The target was a DUF4329 domain-containing protein.

Target sequence: MKIVSVILAAALGAGNPAWAQDTSELQLVKRVFDQLQPISISKNREYCGYIGRDAAGNVAFTKARRGRKGTCVPRDPDELAVVTASYHTHGAYSPNYVNELPSVEDMDGDEAEGIDGWVATPGGRLWYVDTQEMTIHLICDLGCLPADPAFVEGDTGEILPSYRYKALVQKIEEVGG

Starting minibinder: MFEILKAAPITVEEDGEDVTYLIIEILDTDTNRIYKGPKEVHDGDQHILVDVDGNRLLVRVKVNGDEYEIEVIAVLN

The two are predicted to dock like this:
């Protein structure tokens, strides 16, 4: 009696799914943002880079570059063999910015590069930008990441756990973005 | 008594230069105050960390190769 074919089929079908790599990537991006958020908030500047895998296949990130209050251009990802996503922070809390959400420009930029994105907000929210579905997803809510002690909730109204692209455009227009 | 909760370096690029920050969190177990600060690190520098209420803690950072030593100098209030 042979069971070898079942084992081989299970092994081939058990290939590493994208969510398992996303879980390792998620753990890395949380560590990166845990360090960057205090700096980003203190300086009131965006910090940005890329996440992916190095030549050895390990999850890795590029050194963050300081941007401006509302924009950031990451360094070329020369140390990554595979780029899976960008990452950036949104600086310090400001009632004058819609910065508790990824921007439409964040989604557009990541789509144009053919990658996904990770965004940290002043309230300590973590967002994932899925450019295959053009949807943002709230991964963890207020205070999940280091937050601005001056943060005041409410300026953005109700924040839903996800927004498709058109819904995000509408949300940002609605709150004065 | 003081306990180091976090002392992690991170290097970023600012204006074309590499800058290393130490992300420091220190607990005073007698008061339960947590003093924090990202501080640009140079060997022997003194820094003021603050808690949520604005209480201040003076520390000195010493760099020993890849390791960081943090000495609490004084509680400033």
């Amino acid at each position: 009696m042979k069971i070898v074919s079942v084992i081989l089929a299970a092994a081939l079908g058990a290939g590493n799914p994208a969510w398992a790599q996303d879980t390792s990537e998620l753990q890395l991006v949380k560590r990166v943002f845990d360090q960057l958020q205090p700096i980003s908030i203190s300086k009131n500047r965006e910090y940005c880079g890329y996440i992916g895998r190095d030549a050895a296949g390990n999850v890795a990130f590029t050194k963050a570059r300081r941007g401006r209050k509302g924009t950031c251009v990451p360094r070329d990802p020369d140390e990554l063999a595979v780029v899976t996503a960008s990452y950036h922070t949104h600086g310090a809390y400001s009632p004058n910015y819609v910065n508790e959400l990824p921007s439409v420009e964040d989604m557009d930029g990541d789509e144009a590069e053919g990658i996904d994105g990770w965004v940290a907000t002043p309230g300590g929210r973590l967002w994932y930008v899925d450019t295959q579905e053009m949807t943002i997803h709230l991964i963890c809510d207020l205070g999940c990441l280091p937050a601005d002690p001056a943060f005041v909730e409410g300026d953005t109204g109700e924040i839903l756990p996800s927004y498709r692209y058109k819904a995000l455009v509408q949300k940002i227009e609605e709150v004065g973005g | 008594m003081f306990e180091i909760l976090k002392a992690a370096p991170i290097t970023v690029e600012e204006d074309g230069e590499d800058v290393t920050y130490l992300i420091i969190e220190i607990l005073d177990t007698d008061t339960n105050r947590i003093y924090k600060g990202p501080k640009e690190v140079h060997d022997g520098d003194q820094h003021i960390l603050v808690d949520v209420d604005g209480n201040r803690l003076l520390v000195r950072v010493k760099v020993n190769g890849d390791e960081y030593e943090i000495e609490v100098i004084a509680v400033l209030n």

All structures and binding effects described here were predicted by computation, and none was measured.

## Mutant 1

A8T/Y21M/P38L changed binder Ala8, which grazed target Gln35; Tyr21, which lay against target Ile39 and Lys43; and Pro38, which met the target's own Pro38 and Ile39. For binding, the set was predicted to be highly detrimental. No reliable pose emerged, perhaps because the fit around target Ile39 was disturbed. The starting sequence remained the working design.

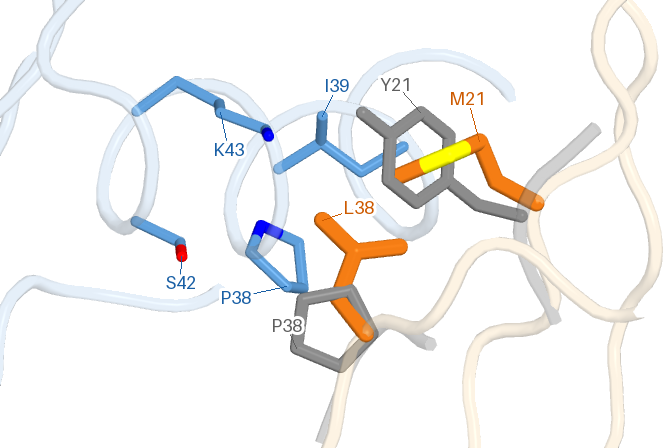
P38L and Y21M overlaid on the earlier pose, with old side chains gray, new ones orange, and target Pro38, Ile39 and Lys43 blue. Only one of the repeated predictions is pictured each time, with dashes for its possible hydrogen bonds; the text goes by what most predictions agree on, which may be fewer bonds.

## Mutant 2

K6V/T11Q/V12M altered the binder's first strand, where Lys6 paired with target Asp34, Thr11 touched target Lys63, and Val12 rested on target Tyr47 and Ala64. The variant was predicted to bind worse and was dropped. Met12 additionally reached target Ile39, but the pose shifted, and the Asp34 salt bridge and binder Pro9's backbone hydrogen bond to target Gln35 disappeared. The longer methionine may have displaced the strand.

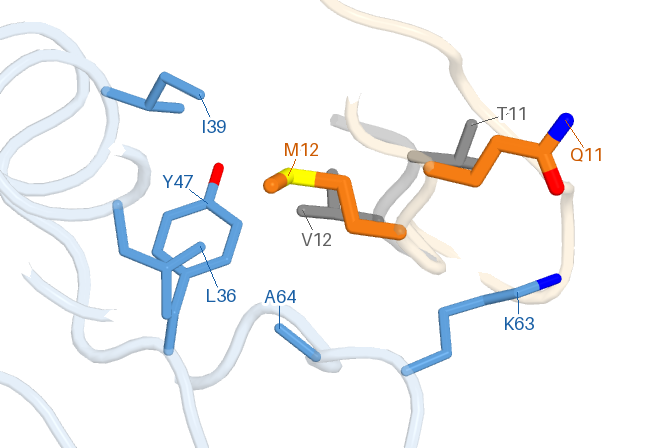
V12M and T11Q beside target Ile39, Tyr47, Lys63 and Ala64.

## Mutant 3

V12I/E14K/D15E enlarged binder Val12 and replaced Glu14 and the loop residue Asp15, both salt-bridged to target Arg66. Glu14 also hydrogen-bonded to target Tyr47. Once the swaps were introduced, the modelled interaction weakened sharply. The binder could not be placed with confidence, plausibly because its Lys14 repelled the arginine.

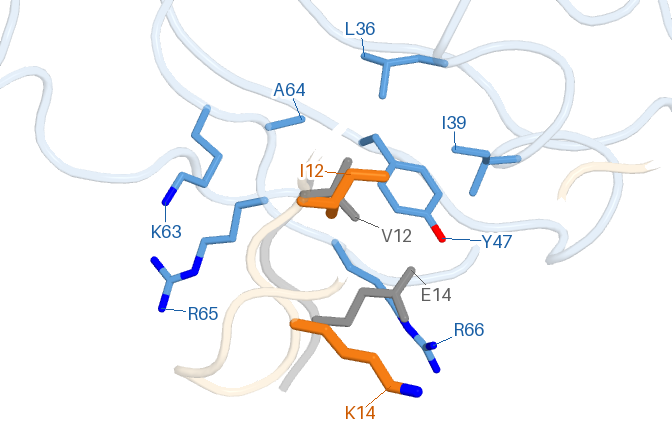
V12I and E14K near target Tyr47, Ala64 and Arg66.

## Mutant 4

V12F/E13K/I23K replaced binder Val12, Glu13 and Ile23. Glu13 had backbone hydrogen bonds to target Ala64 and Arg66 and salt bridges to target Arg65 and Arg75; second-strand Ile23 touched target Gln35 and Ile39. After the swaps, predicted affinity was far lower. No dependable complex formed, and lysine likely suited neither the arginines nor the nonpolar Ile39.

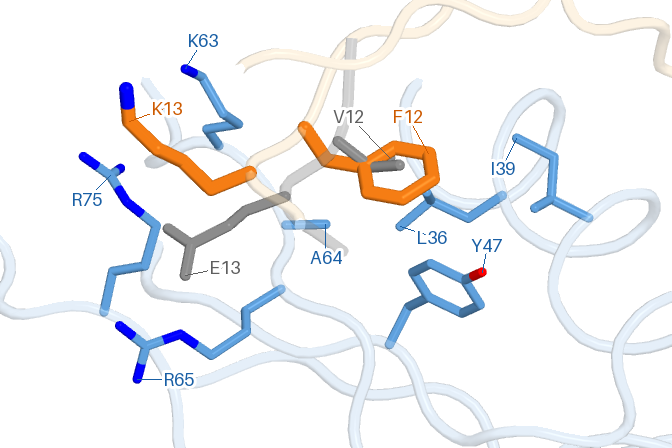
E13K and V12F on the earlier pose, with target Tyr47, Arg65 and Arg75.

## Mutant 5

I10A/E14D/I23Y trimmed binder Ile10, which leaned on target Gln35 and Leu36, shortened Glu14 beside target Tyr47 and Arg66, and enlarged Ile23 beside target Ile39. When modelled, the set appeared to impair binding severely. The pose was uncertain; lost nonpolar contact, shorter reach or crowding could each have contributed.

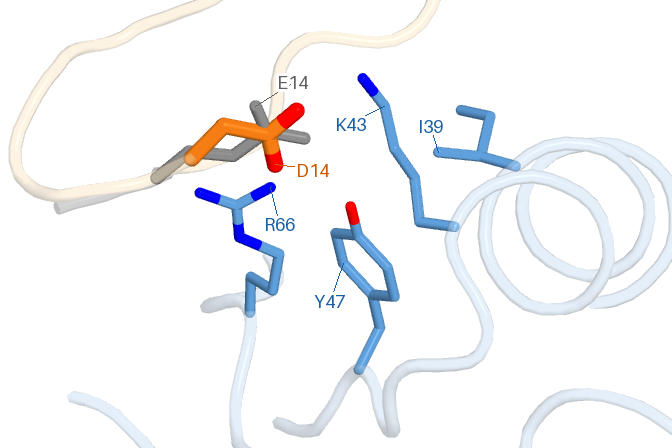
E14D on the earlier pose, near target Tyr47 and Arg66.

## Mutant 6

E14K/D18Y/I23F replaced binder Glu14 and Asp18, salt-bridged to target Arg66 and Lys63 respectively, and Ile23, next to target Ile39. For predicted binding, this was strongly detrimental. No credible pose remained, possibly because the binder had given up two acids facing a basic surface.

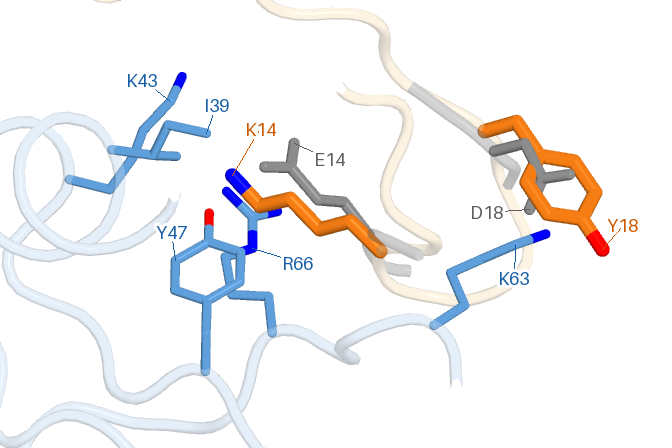
E14K and D18Y on the earlier pose, with target Tyr47, Lys63 and Arg66.

## Mutant 7

V12W/E14V/I23Y changed binder Val12 and Glu14, both in contact with target Tyr47, and Ile23, against target Gln35 and Ile39. The variant was computed to bind far worse. Its placement was unresolved. Tryptophan may have been too bulky, and valine could not supply glutamate's polar bonds.

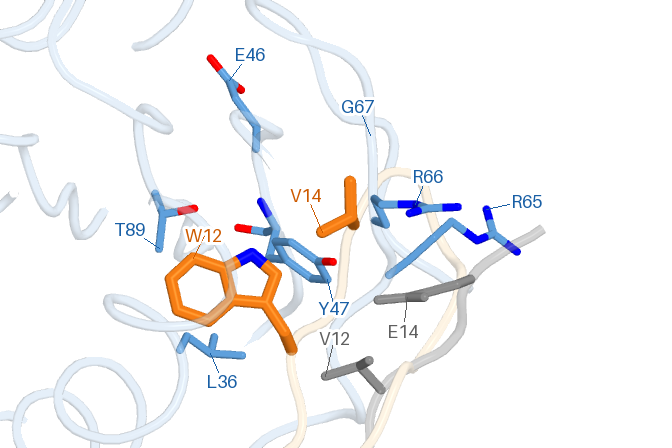
V12W and E14V on the earlier pose, near target Leu36, Tyr47 and Arg66.

## Mutant 8

I10L/E13N/E14A reshaped binder Ile10, beside target Leu36, and neutralized Glu13 and Glu14, the partners of target Arg65, Arg75 and Arg66. With these swaps in place, the predicted interaction weakened greatly. There was no trustworthy pose, and lost charge pairing seemed the likeliest cause.

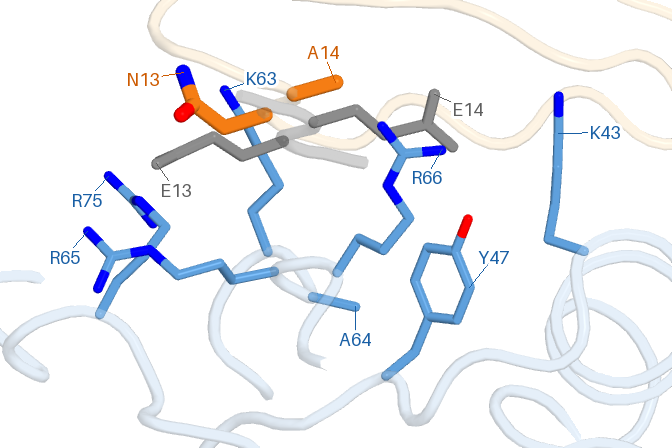
E13N and E14A on the earlier pose, with target Arg65, Arg66 and Arg75.

## Mutant 9

E13D/E14A/D18E changed three binder acids: Glu13 at target Arg65 and Arg75, Glu14 at target Tyr47 and Arg66, and Asp18 at target Lys63. Afterward, computed affinity was much lower.

Binder Asp13 kept the backbone bonds but formed a salt bridge only to Arg75, while Glu18 still paired with Lys63. Ala14 lost its predecessor's hydrogen bond and salt bridge, and binder Ile23 came off target Gln35. This suggested that backbone pairing needed support from acids long enough to reach their partners.

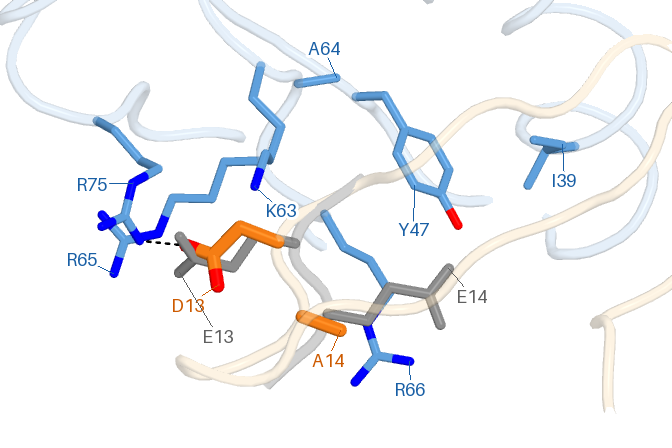
E13D and E14A beside target Tyr47, Arg65, Arg66 and Arg75.

## Mutant 10

I10F/K36V/P38A was also built on the starting sequence. Binder Ile10 touched target Gln35 and Leu36; on the third strand, Lys36 had no stable partner and Pro38 met target Pro38 and Ile39. In the model, the combination appeared to enhance binding, and it became the working design.

Binder Phe10 kept the old contacts and added target Phe61, Val36 settled on target Pro38, and Ala38 retained the proline's partners. Binder Val50 picked up target Pro149, while binder Pro9 lost its hydrogen bond to target Gln35. Broader nonpolar contact probably helped, though no swap was tested alone.

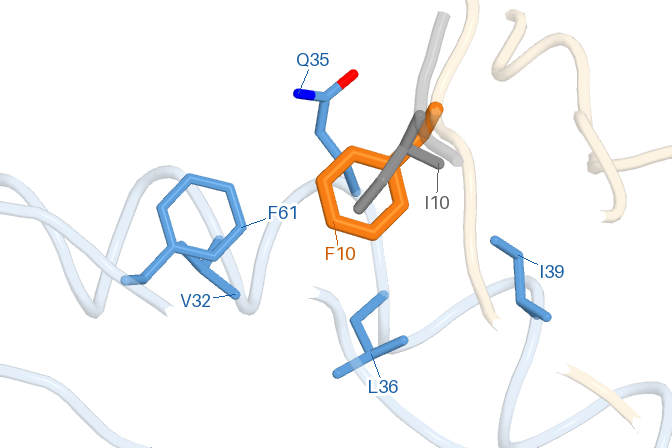
I10F among target Val32, Gln35, Leu36, Ile39 and Phe61.

## Mutant 11

K6Q/P9Y/V12Q changed binder Lys6 and Pro9, which now only brushed the target around Gln35, and Val12, seated on target Tyr47 and Ala64. For binding, the set was predicted to be very detrimental. Gln12 kept those neighbors, but Tyr9 found no partner. Binder Thr11 lost its packing against target Lys63, and binder Tyr21 a hydrogen bond to target Lys43. Burying a polar amide in valine's place may have been costly.

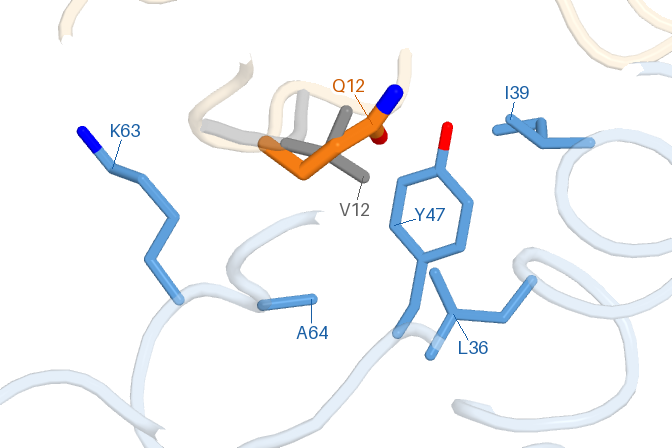
V12Q near target Leu36, Ile39, Tyr47 and Ala64.

## Mutant 12

D28N/K39F/D43E changed binder Asp28 on the second strand, Lys39 on the third and Asp43 in a loop, none in lasting contact with the target. The variant was predicted to bind better and became the working design. The new residues made no stable target contacts either, and binder Val50 left target Pro149, so the contacts did not explain the gain.

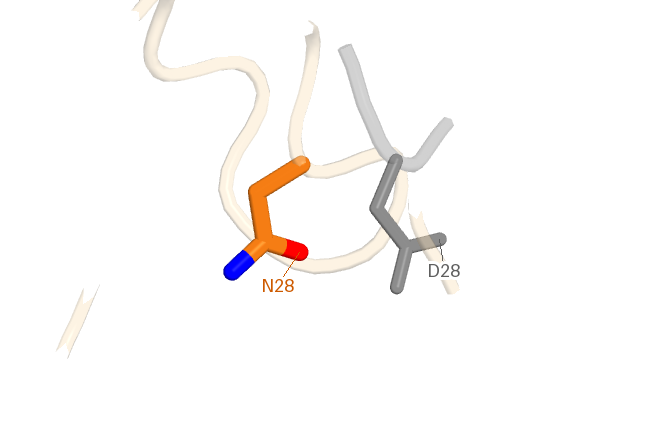
D28N with the old binder overlaid on the new pose and no target residue close enough to draw.

## Mutant 13

F10D/D15R/A38L replaced binder Phe10, against target Gln35, Leu36 and Phe61; Asp15, paired with target Arg66; and Ala38, on target Pro38 and Ile39. Once these were introduced, the computed interaction weakened drastically. No convincing pose was found. A charge in the nonpolar site and an arginine facing another arginine were both plausible causes.

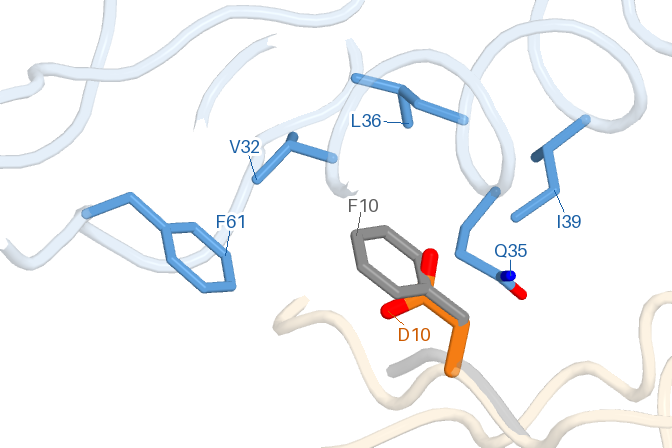
F10D on the earlier pose, with target Gln35, Leu36 and Phe61.

## Mutant 14

A8E/T11V/L49M changed binder Ala8 and Thr11, which skimmed target Gln35 and Lys63 respectively, and fourth-strand Leu49, which had no regular target partner. After the swaps, predicted affinity was about the same, and they were not kept. Glu8 hydrogen-bonded to Gln35, Val11 sat against Lys63, and Met49 stayed unengaged. The added contacts may have been too exposed to matter.

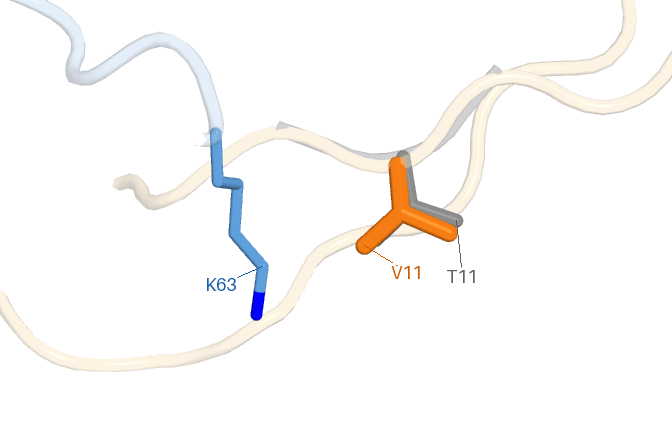
T11V beside target Lys63.

## Mutant 15

F10Y/E13Q/Y21N altered binder Phe10 at target Phe61, Glu13 at target Arg65 and Arg75, and Tyr21 at target Ile39 and Lys43. Modelled together, the swaps appeared to impair binding heavily. With no secure pose, a buried hydroxyl, a missing charge and a lost ring all remained possible reasons.

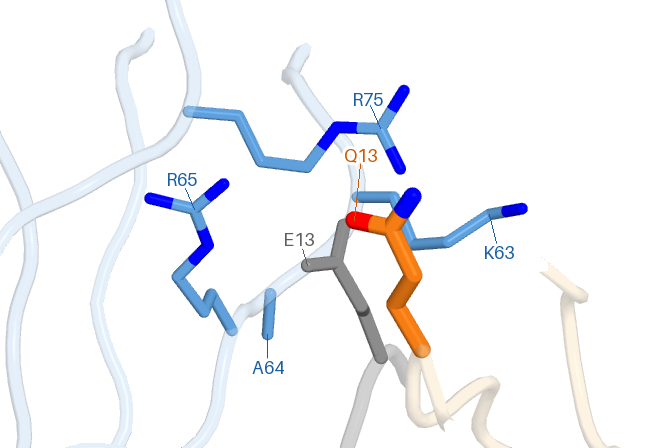
E13Q on the earlier pose, near target Arg65 and Arg75.

## Mutant 16

F10Y/E13R/D18A changed binder Phe10, beside target Leu36 and Phe61, and removed the acids paired with target Arg65, Arg75 and Lys63. For binding, this was computed to be deeply detrimental. The binder found no well-defined position, likely in part because its Arg13 brought positive charge to a basic patch.

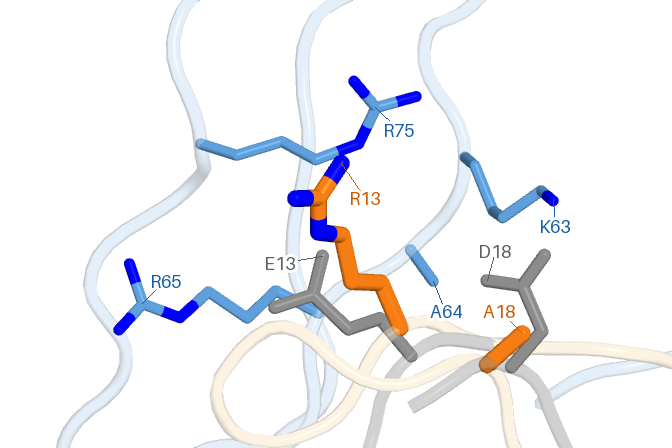
E13R and D18A with target Lys63, Arg65 and Arg75.

## Mutant 17

V12Q/E13Q/D18E replaced binder Val12 at target Tyr47 and Ala64, Glu13 at target Arg65 and Arg75, and Asp18 at target Lys63. The variant was predicted to bind much worse and was discarded. Its pose was unreliable. Glutamine probably matched neither valine's nonpolar fit nor glutamate's charge.

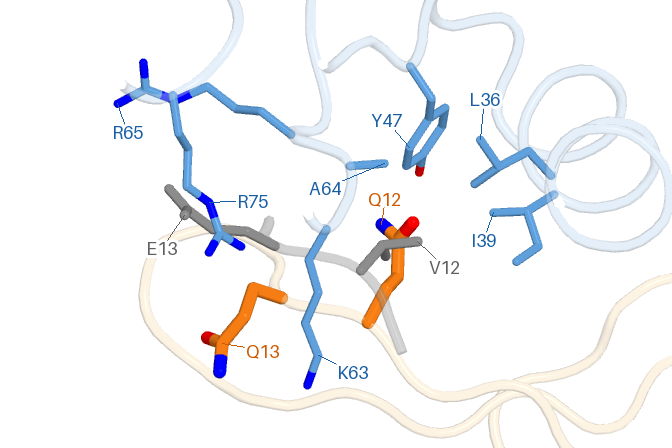
E13Q and V12Q near target Tyr47, Ala64, Arg65 and Arg75.

## Final design

The best design was mutant 12, which carried I10F/K36V/P38A and D28N/K39F/D43E. It was predicted to bind far better than the starting sequence, through a confidently modelled interface.

Final sequence: MFEILKAAPFTVEEDGEDVTYLIIEILNTDTNRIYVGAFEVHEGDQHILVDVDGNRLLVRVKVNGDEYEIEVIAVLN

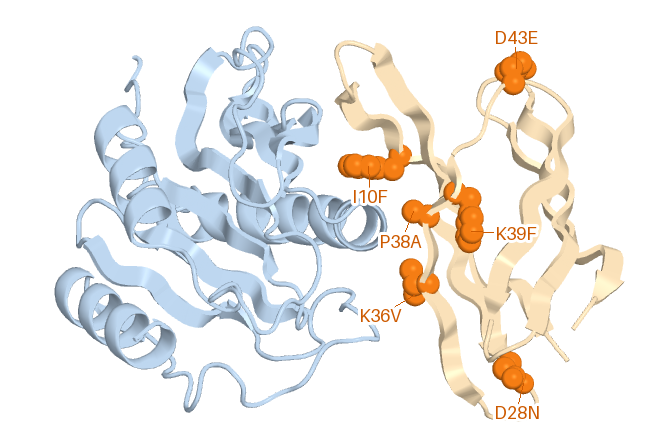
The whole final complex, with the target pale blue, the binder pale orange and side chains that differ from the start as orange spheres.

## What the predictions favored

The predictions favored a binder strand paired through residue 13 with the backbone of target Ala64 and Arg66, with acids facing the surrounding positive charges. Binder Glu13 served target Arg65 and Arg75, Glu14 served target Tyr47 and Arg66, Asp15 served target Arg66, and Asp18 served target Lys63.

Alongside these, they favored closely fitted nonpolar side chains. The binder's small Val12 sat on target Tyr47 and Ala64, and its Phe10 reached target Leu36 and Phe61. Binder Tyr21, Ile23, Val36 and Ala38 covered the target helix from Gln35 to Lys43.

Because swaps always came in groups, the cautions for individual binder positions were inferences. Predicted binding fell in every mutant that shortened, neutralized or reversed Glu13 or Glu14, or made Val12 larger or polar. It also fell whenever Tyr21 lost its ring, position 23 became aromatic or charged, position 10 became small or polar, or position 38 took leucine.